Editing a minibinder against thrombopoietin

Target, thrombopoietin from Percomorphaceae: MALSRLLLLCMVASEVWDAETKPIDFVCNRAARRAMNVVAELESALSECSGLMTLSSPIQLPCPELHIASWESKSHQEQRGDIVASLKLLIEGVKVLKVLNLPTCGSSLLQRLEHNISNYMLIVTHLQLSGPVVSPSLSCVPRFTNSASTFLLKYNQLLIGKLERFMINLEDRCTAQ

Starting binder, 79 residues: NSDDEENERIAAIIRAIRQLISEIKRENPSLSIEELRSLLDIIMDLFSAAFPDNTKLRLAIVHLYAEERVRLMEAKAAQ

Computed backbone of the complex, before any changes:
Amino acid sequence: MALSRLLLLCMVASEVWDAETKPIDFVCNRAARRAMNVVAELESALSECSGLMTLSSPIQLPCPELHIASWESKSHQEQRGDIVASLKLLIEGVKVLKVLNLPTCGSSLLQRLEHNISNYMLIVTHLQLSGPVVSPSLSCVPRFTNSASTFLLKYNQLLIGKLERFMINLEDRCTAQ
Amino acid sequence: NSDDEENERIAAIIRAIRQLISEIKRENPSLSIEELRSLLDIIMDLFSAAFPDNTKLRLAIVHLYAEERVRLMEAKAAQ
Repeated sequence: MALSRLLLLCMVASEVWDAETKPIDFVCNRAARRAMNVVAELESALSECSGLMTLSSPIQLPCPELHIASWESKSHQEQRGDIVASLKLLIEGVKVLKVLNLPTCGSSLLQRLEHNISNYMLIVTHLQLSGPVVSPSLSCVPRFTNSASTFLLKYNQLLIGKLERFMINLEDRCTAQ
Repeated sequence: NSDDEENERIAAIIRAIRQLISEIKRENPSLSIEELRSLLDIIMDLFSAAFPDNTKLRLAIVHLYAEERVRLMEAKAAQ
């Protein structure tokens, strides 16, 4: 009886299988995008690590400020190039933060932050976009900070601004089915 | 074909991860939502590290991560 029930379940499962996950699935799911943003959780946890509040080594900031008219005049490829350049700077910034030798806290939180940034990078770089490919480039001269709080603020600004606007602009591809 | 076989392997890995998460929740009902989030992060890191060069699998893992975080956020809001 148990073996026959297992075989029946396997047969049903084999006939109902999920389609391949694609980067467009994150464009079409606003709840998932919001759930992936861990900045508030990490900022709260990192504030308890006093050694990270003021940095001994400066880190470069991305250019997250969204100027709607300028942004909407860019192609999707140009918008992706800006976002990817910003995410690369953020990953390098986390690597600098990880070089800080903190004996009691921060290391697991910085690893989670790096993975979070890398997840957005993975999605953005694998989206299929029409038009000429644009090499990643920043829209500004990068500034520096000695504040982990400012670093996290700029990361969140990128996520809720340029990145979210970029994803919303692609949502017309979601209802074609 | 080989794409269908790869997709089946990815689906099996994703099912195994969902089963692991479900078993941990069942065997540890006193875990807080914050502890479950931390455990989810650890599990997703381990599976991502095990298959670093598989873009399809990494996207599926990120999608599972996002779905499970949505469920945890909804559970916290219901409290």

The site spans a target loop around E20 and T21, helical residues from P23 to E41, and a helical face from R112 to H126. The binder's third helix covers most of it, while its second helix supplies salt bridges, from R37 to target E41 and from D41 to target R112.

All structures here are predictions, and the outcomes are computed from them, not measured. Each round edits the baseline, the best binder so far.

1. N7D, K56W and A60L come out far behind in the prediction. Binder K56 had rested against target E20, and A60 had grazed target T21. The variant cannot be placed reliably, so crowding of that loop by larger side chains is only a guess.

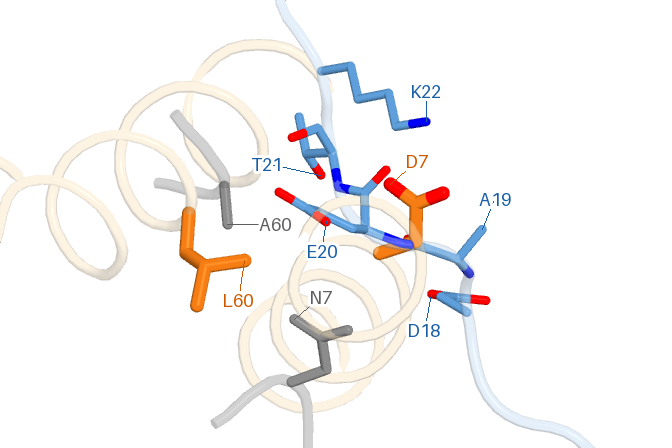
N7D and A60L laid onto the earlier pose near target E20 and T21, with old side chains gray, new ones orange and target residues blue. Throughout, dashed lines are the polar contacts of just the one model drawn; the text counts only contacts that most of the models share.

2. N7H, K56H and H63I also fall far behind. Binder H7 reaches target W17 and I63 still meets target T21 and F26, but H56 loses target E20. The binder shifts, bringing its R37 near target R112, where the positive charges may repel.

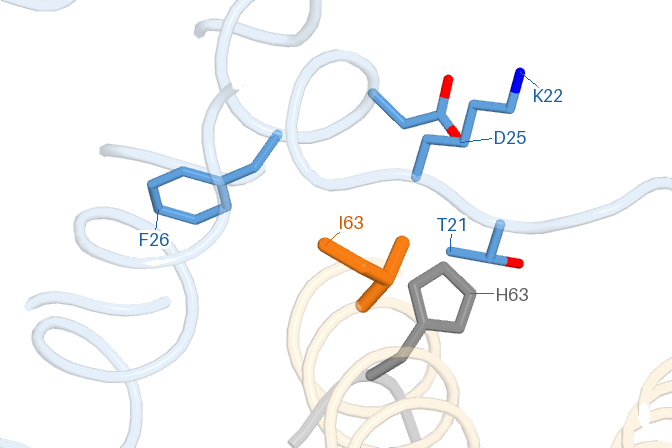
H63I beside target T21 and F26.

3. E8N, T55V and L59I come out ahead and form the new baseline. Binder V55 keeps target H126, while I59 trades target I123 for K22 and H126. As the pose shifts, binder H63 gains target D25 and a hydrogen bond to the target K22 backbone. Isoleucine, branched nearer the backbone, may seat the helix better, though no edit is tested alone.

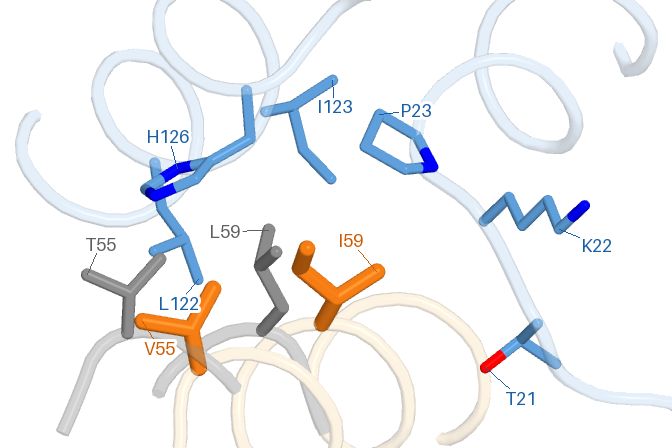
L59I and T55V among target K22, P23, L122 and H126.

4. With A12R, F47Q and H63F, the design drops far behind and has no dependable pose. Of these binder positions, only H63 had steady target contacts. Phenylalanine cannot make its hydrogen bonds to the backbone of target K22 and F26, a plausible cost.

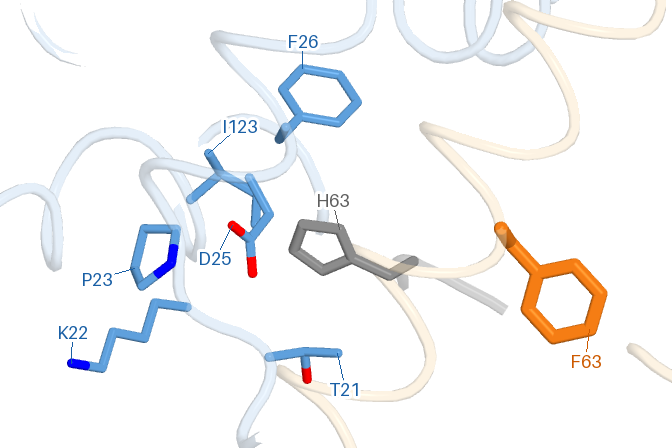
H63F laid onto the earlier pose near target K22, D25 and F26.

5. A11L, A12T and K56Y trail the baseline by a wide margin. In a shifted pose, binder L11 finds target W17, but the salt bridge from K56 to target E20 is gone. The added hydrophobic contact may not repay the lost charge pair.

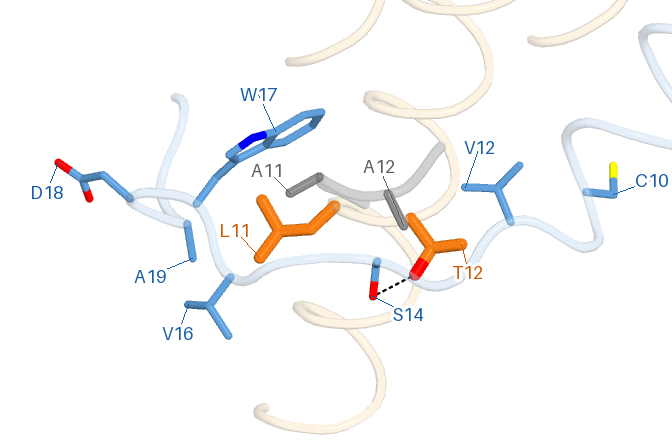
A11L and A12T near target V16 and W17.

6. The prediction puts R15D, Y65W and R69N far behind. Binder R69 had paired with target E41 and hydrogen-bonded to the target A35 backbone; the shorter, neutral N69 only brushes that alanine. This loss probably outweighs binder W65 reaching target V38 and binder D15 reaching target A13.

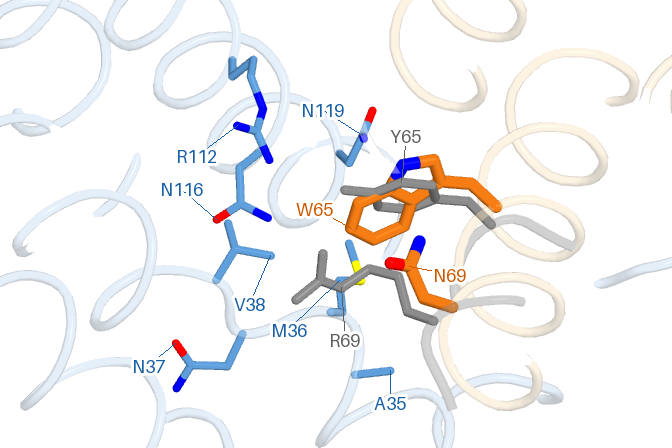
R69N and Y65W near target A35, M36 and V38.

7. R58K, A60I and M73I land far behind. Binder K58 keeps target L122, I73 keeps target A35, and I60 gains packing against target D18 and T21. The pose moves, but the contacts do not explain the drop.

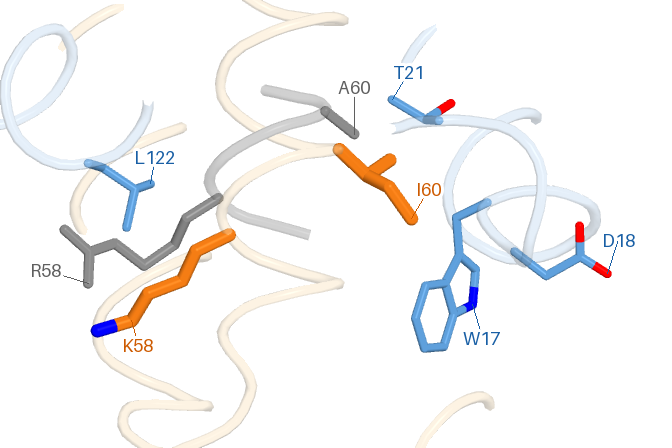
A60I and R58K with target D18, T21 and L122.

8. V55A, A66I and R69A come out far behind, with no trustworthy placement. Binder A66 had sat against target A32 and M36, where isoleucine may not fit. Alanine at binder position 69 also removes the charge that paired with target E41.

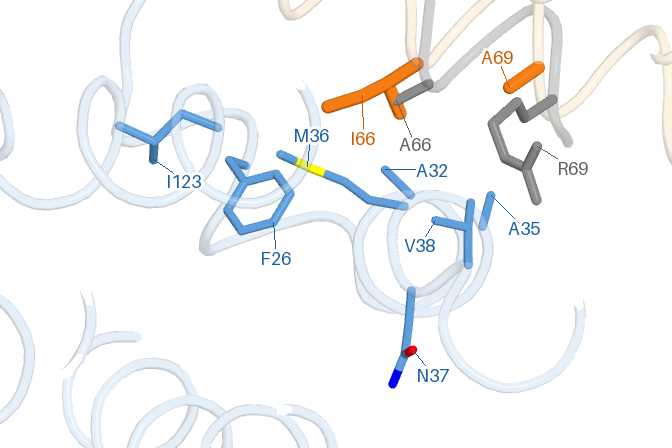
A66I and R69A near target A32, A35 and M36.

9. E23Q, H63N and A66F leave the design far behind, its position uncertain. Binder E23 had no stable target contact, so suspicion falls on the other edits: losing the histidine ring beside target F26, and adding bulk against target A32 and M36.

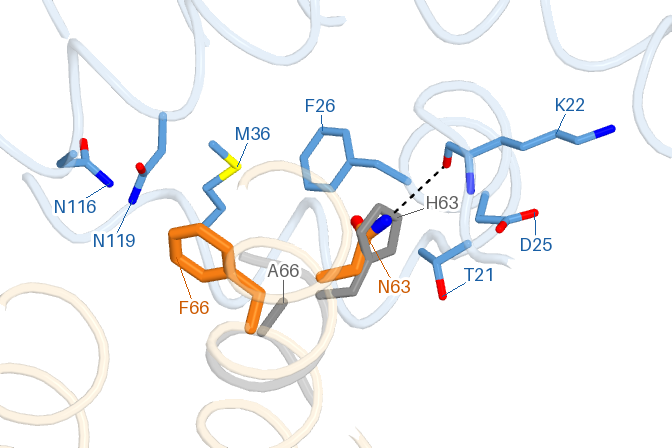
H63N and A66F near target K22, F26 and M36.

10. I13L, R58Q and R69Y finish far behind. The binder shifts, and its first helix picks up target R5, L9 and A13. However, Q58 hardly reaches target L122, Y69 lacks the salt bridge to target E41, and H63 loses its bond to target K22. Peripheral gains seem a poor exchange for these central contacts.

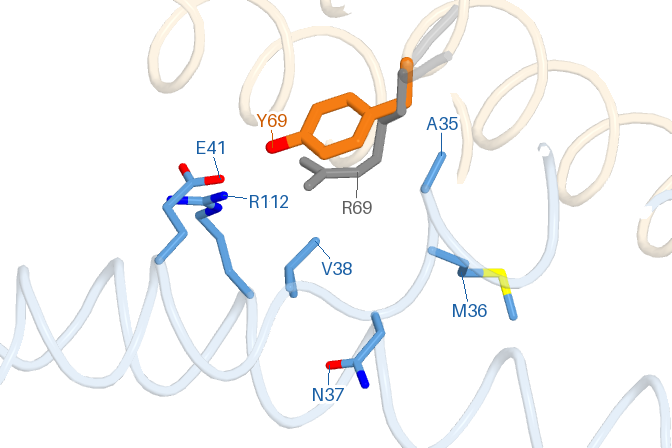
R69Y beside target A35, V38 and E41.

11. L20F, D41E and F47Y come out about level, so the baseline stays. The glutamate at binder position 41 preserves the salt bridge to target R112, suggesting either acid serves. Binder F20 and Y47 reach target L6 and C10, respectively, with no evident net benefit.

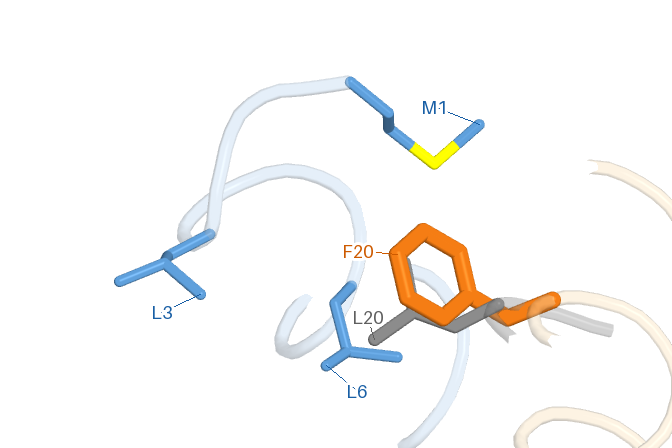
L20F near target M1, L3 and L6.

12. R15D, F51V and R58I fall far behind and yield no reliable pose. Only binder R58 had a firm contact, with target L122. Isoleucine may lack the reach for it, though the edits also make the binder more negative.

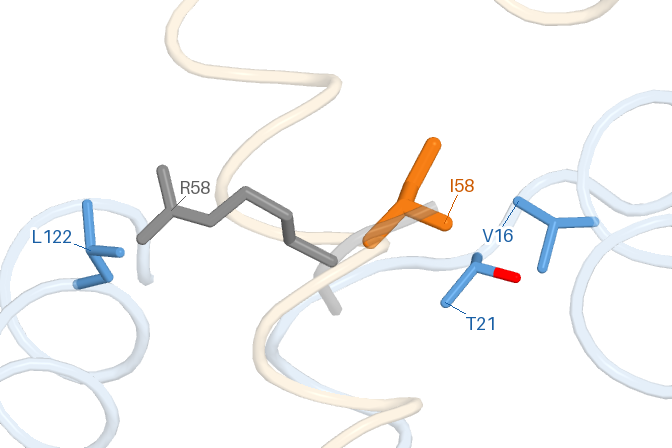
R58I with target V16, T21 and L122.

13. After K56R, H63S and Y65I, the design is far behind. Binder R56 loses target E20 despite keeping its charge, S63 only skims target T21 and F26, and I65 leaves target M36. The shifted helix appears to lose support at several points.

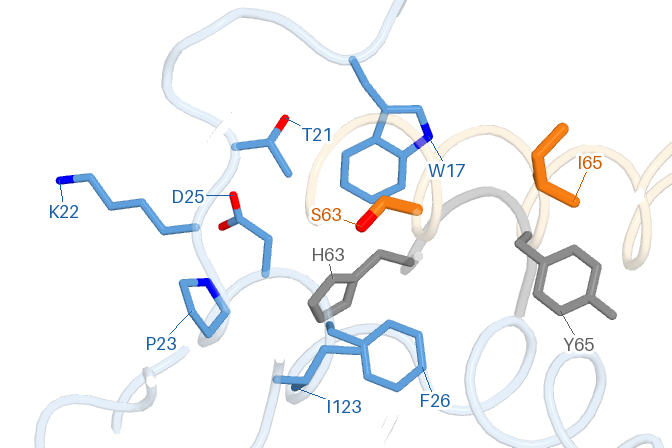
H63S and Y65I with target T21, K22 and F26.

14. A16M, R37K and D45L move ahead in the prediction and are carried forward. Binder M16 has no stable target contact, and K37 keeps the salt bridge to target E41. L45 lies against target H115 without the aspartate's hydrogen bond. A nonpolar neighbor may suit that ring, since burying a charge is costly.

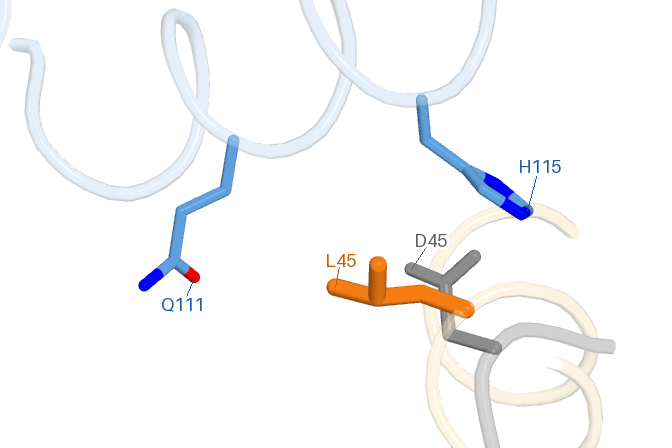
D45L beside target Q111 and H115.

15. L45D, I59L and M73E come out behind. Binder D45 regains its hydrogen bond to target H115, but L59 loses target K22 and H126, and H63 loses its bond to target K22. Binder E73 gives up target A35 and puts negative charge near target E41. Any of the edits could contribute.

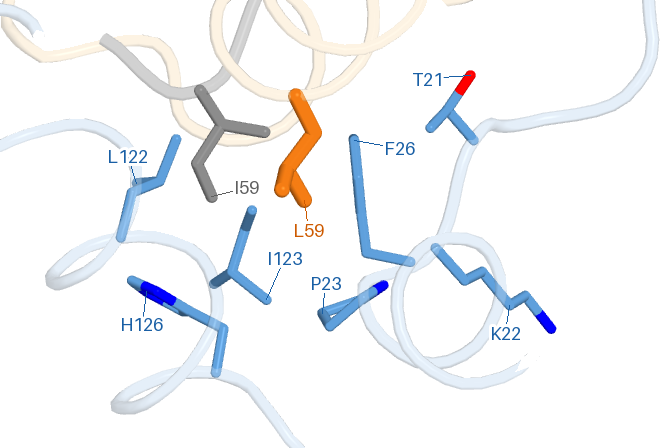
I59L among target K22, P23, L122 and H126.

16. D53S, I59F and H63F also end up behind. Binder F59 adds target T21 and I123 but loses target K22, while F63 keeps the histidine's packing without its hydrogen bond. Binder K56 and V62 lose target E20 and I123, respectively, so the new rings may disturb their neighbors.

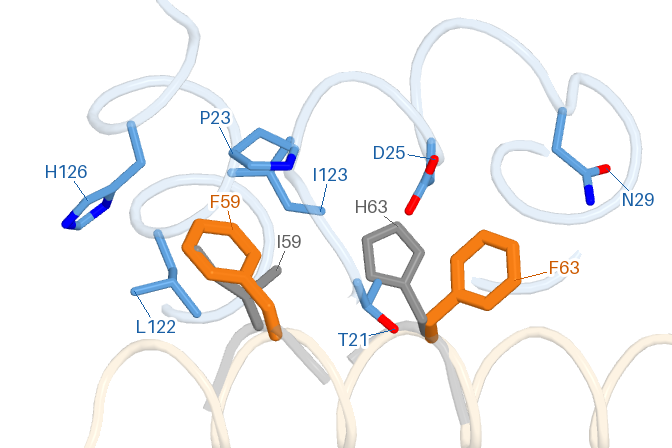
I59F and H63F near target T21, P23, D25 and I123.

17. V55I, I59Q and V62A sink far behind, with no credible pose. Binder I59 and V62 had covered a largely hydrophobic patch including target P23, M36, L122 and I123. A polar glutamine and a small alanine probably cover it poorly.

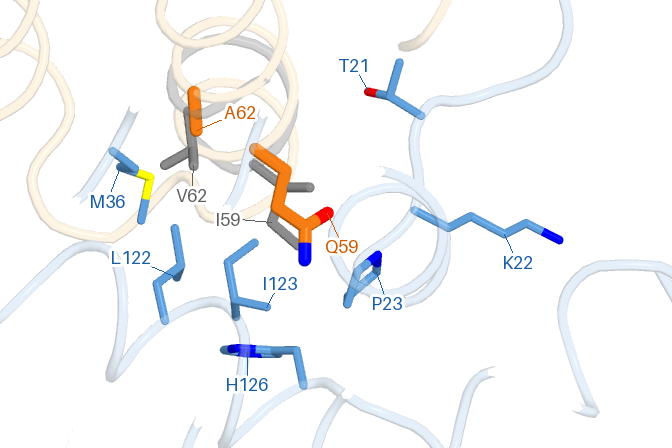
I59Q and V62A laid onto the earlier pose near target P23, M36, L122 and I123.

18. K37R, L39K and Y65E come out ahead and are kept. Binder E65 still lies against target M36 and adds hydrogen bonds to target H115 and N119, natural partners for a carboxylate. R37 regains packing against target E41, while binder K39 has no stable target contact. These gains plausibly outweigh binder I59 losing target H126 and V62 losing target M36.

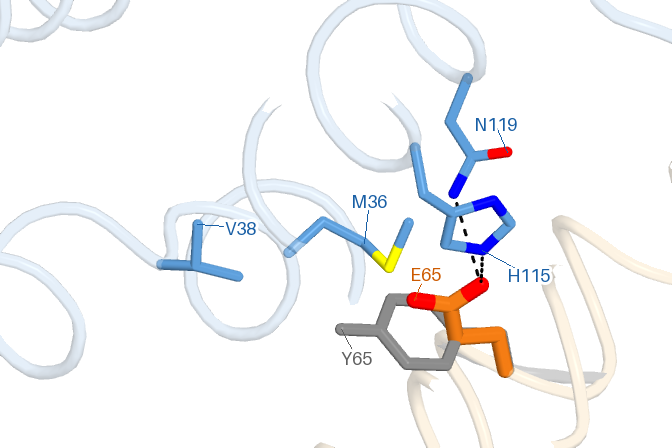
Y65E with target M36, H115 and N119.

The best design is the one from round 18, far ahead of the start and with a confidently predicted interface. It carries E8N, A16M, L39K, D45L, T55V, L59I and Y65E.

Final binder: NSDDEENNRIAAIIRMIRQLISEIKRENPSLSIEELRSKLDIIMLLFSAAFPDNVKLRIAIVHLEAEERVRLMEAKAAQ

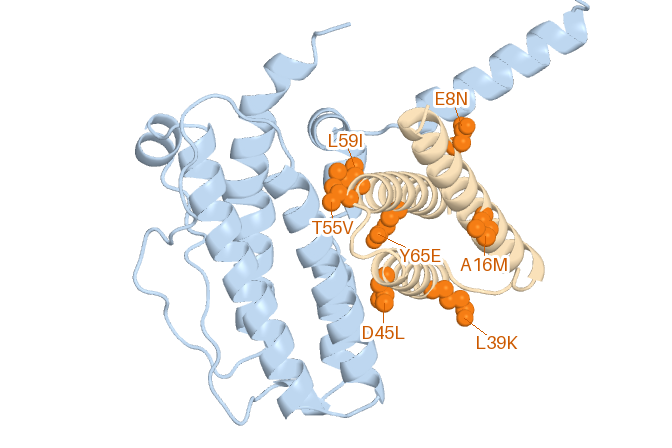
The final complex, with the target pale blue, the binder pale orange and side chains that differ from the start as orange spheres.

What does this target want? Edits always came in groups, so preferences at single positions are inferences. The predictions favor compact hydrophobic side chains on the binder's third helix: V55, I59 and V62 over target P23, L122, I123 and H126, and a small A66 against target A32 and M36. Binder V70 and M73 extend the packing to target A31 and A35, and L45 meets target H115 from the second helix.

Around that core, they favor well-placed polar groups: binder H63 bonding to the backbone of target K22 and F26, E65 to target H115 and N119, R37 and R69 pairing with target E41, and an acid at position 41 facing target R112.

Every variant that replaces binder K56, R58, H63, A66 or R69 comes out behind, so the predictions favor leaving them alone. They also argue against a polar or aromatic residue at binder position 59, an acid at 73, and trading central contacts for new ones near the target's N-terminus.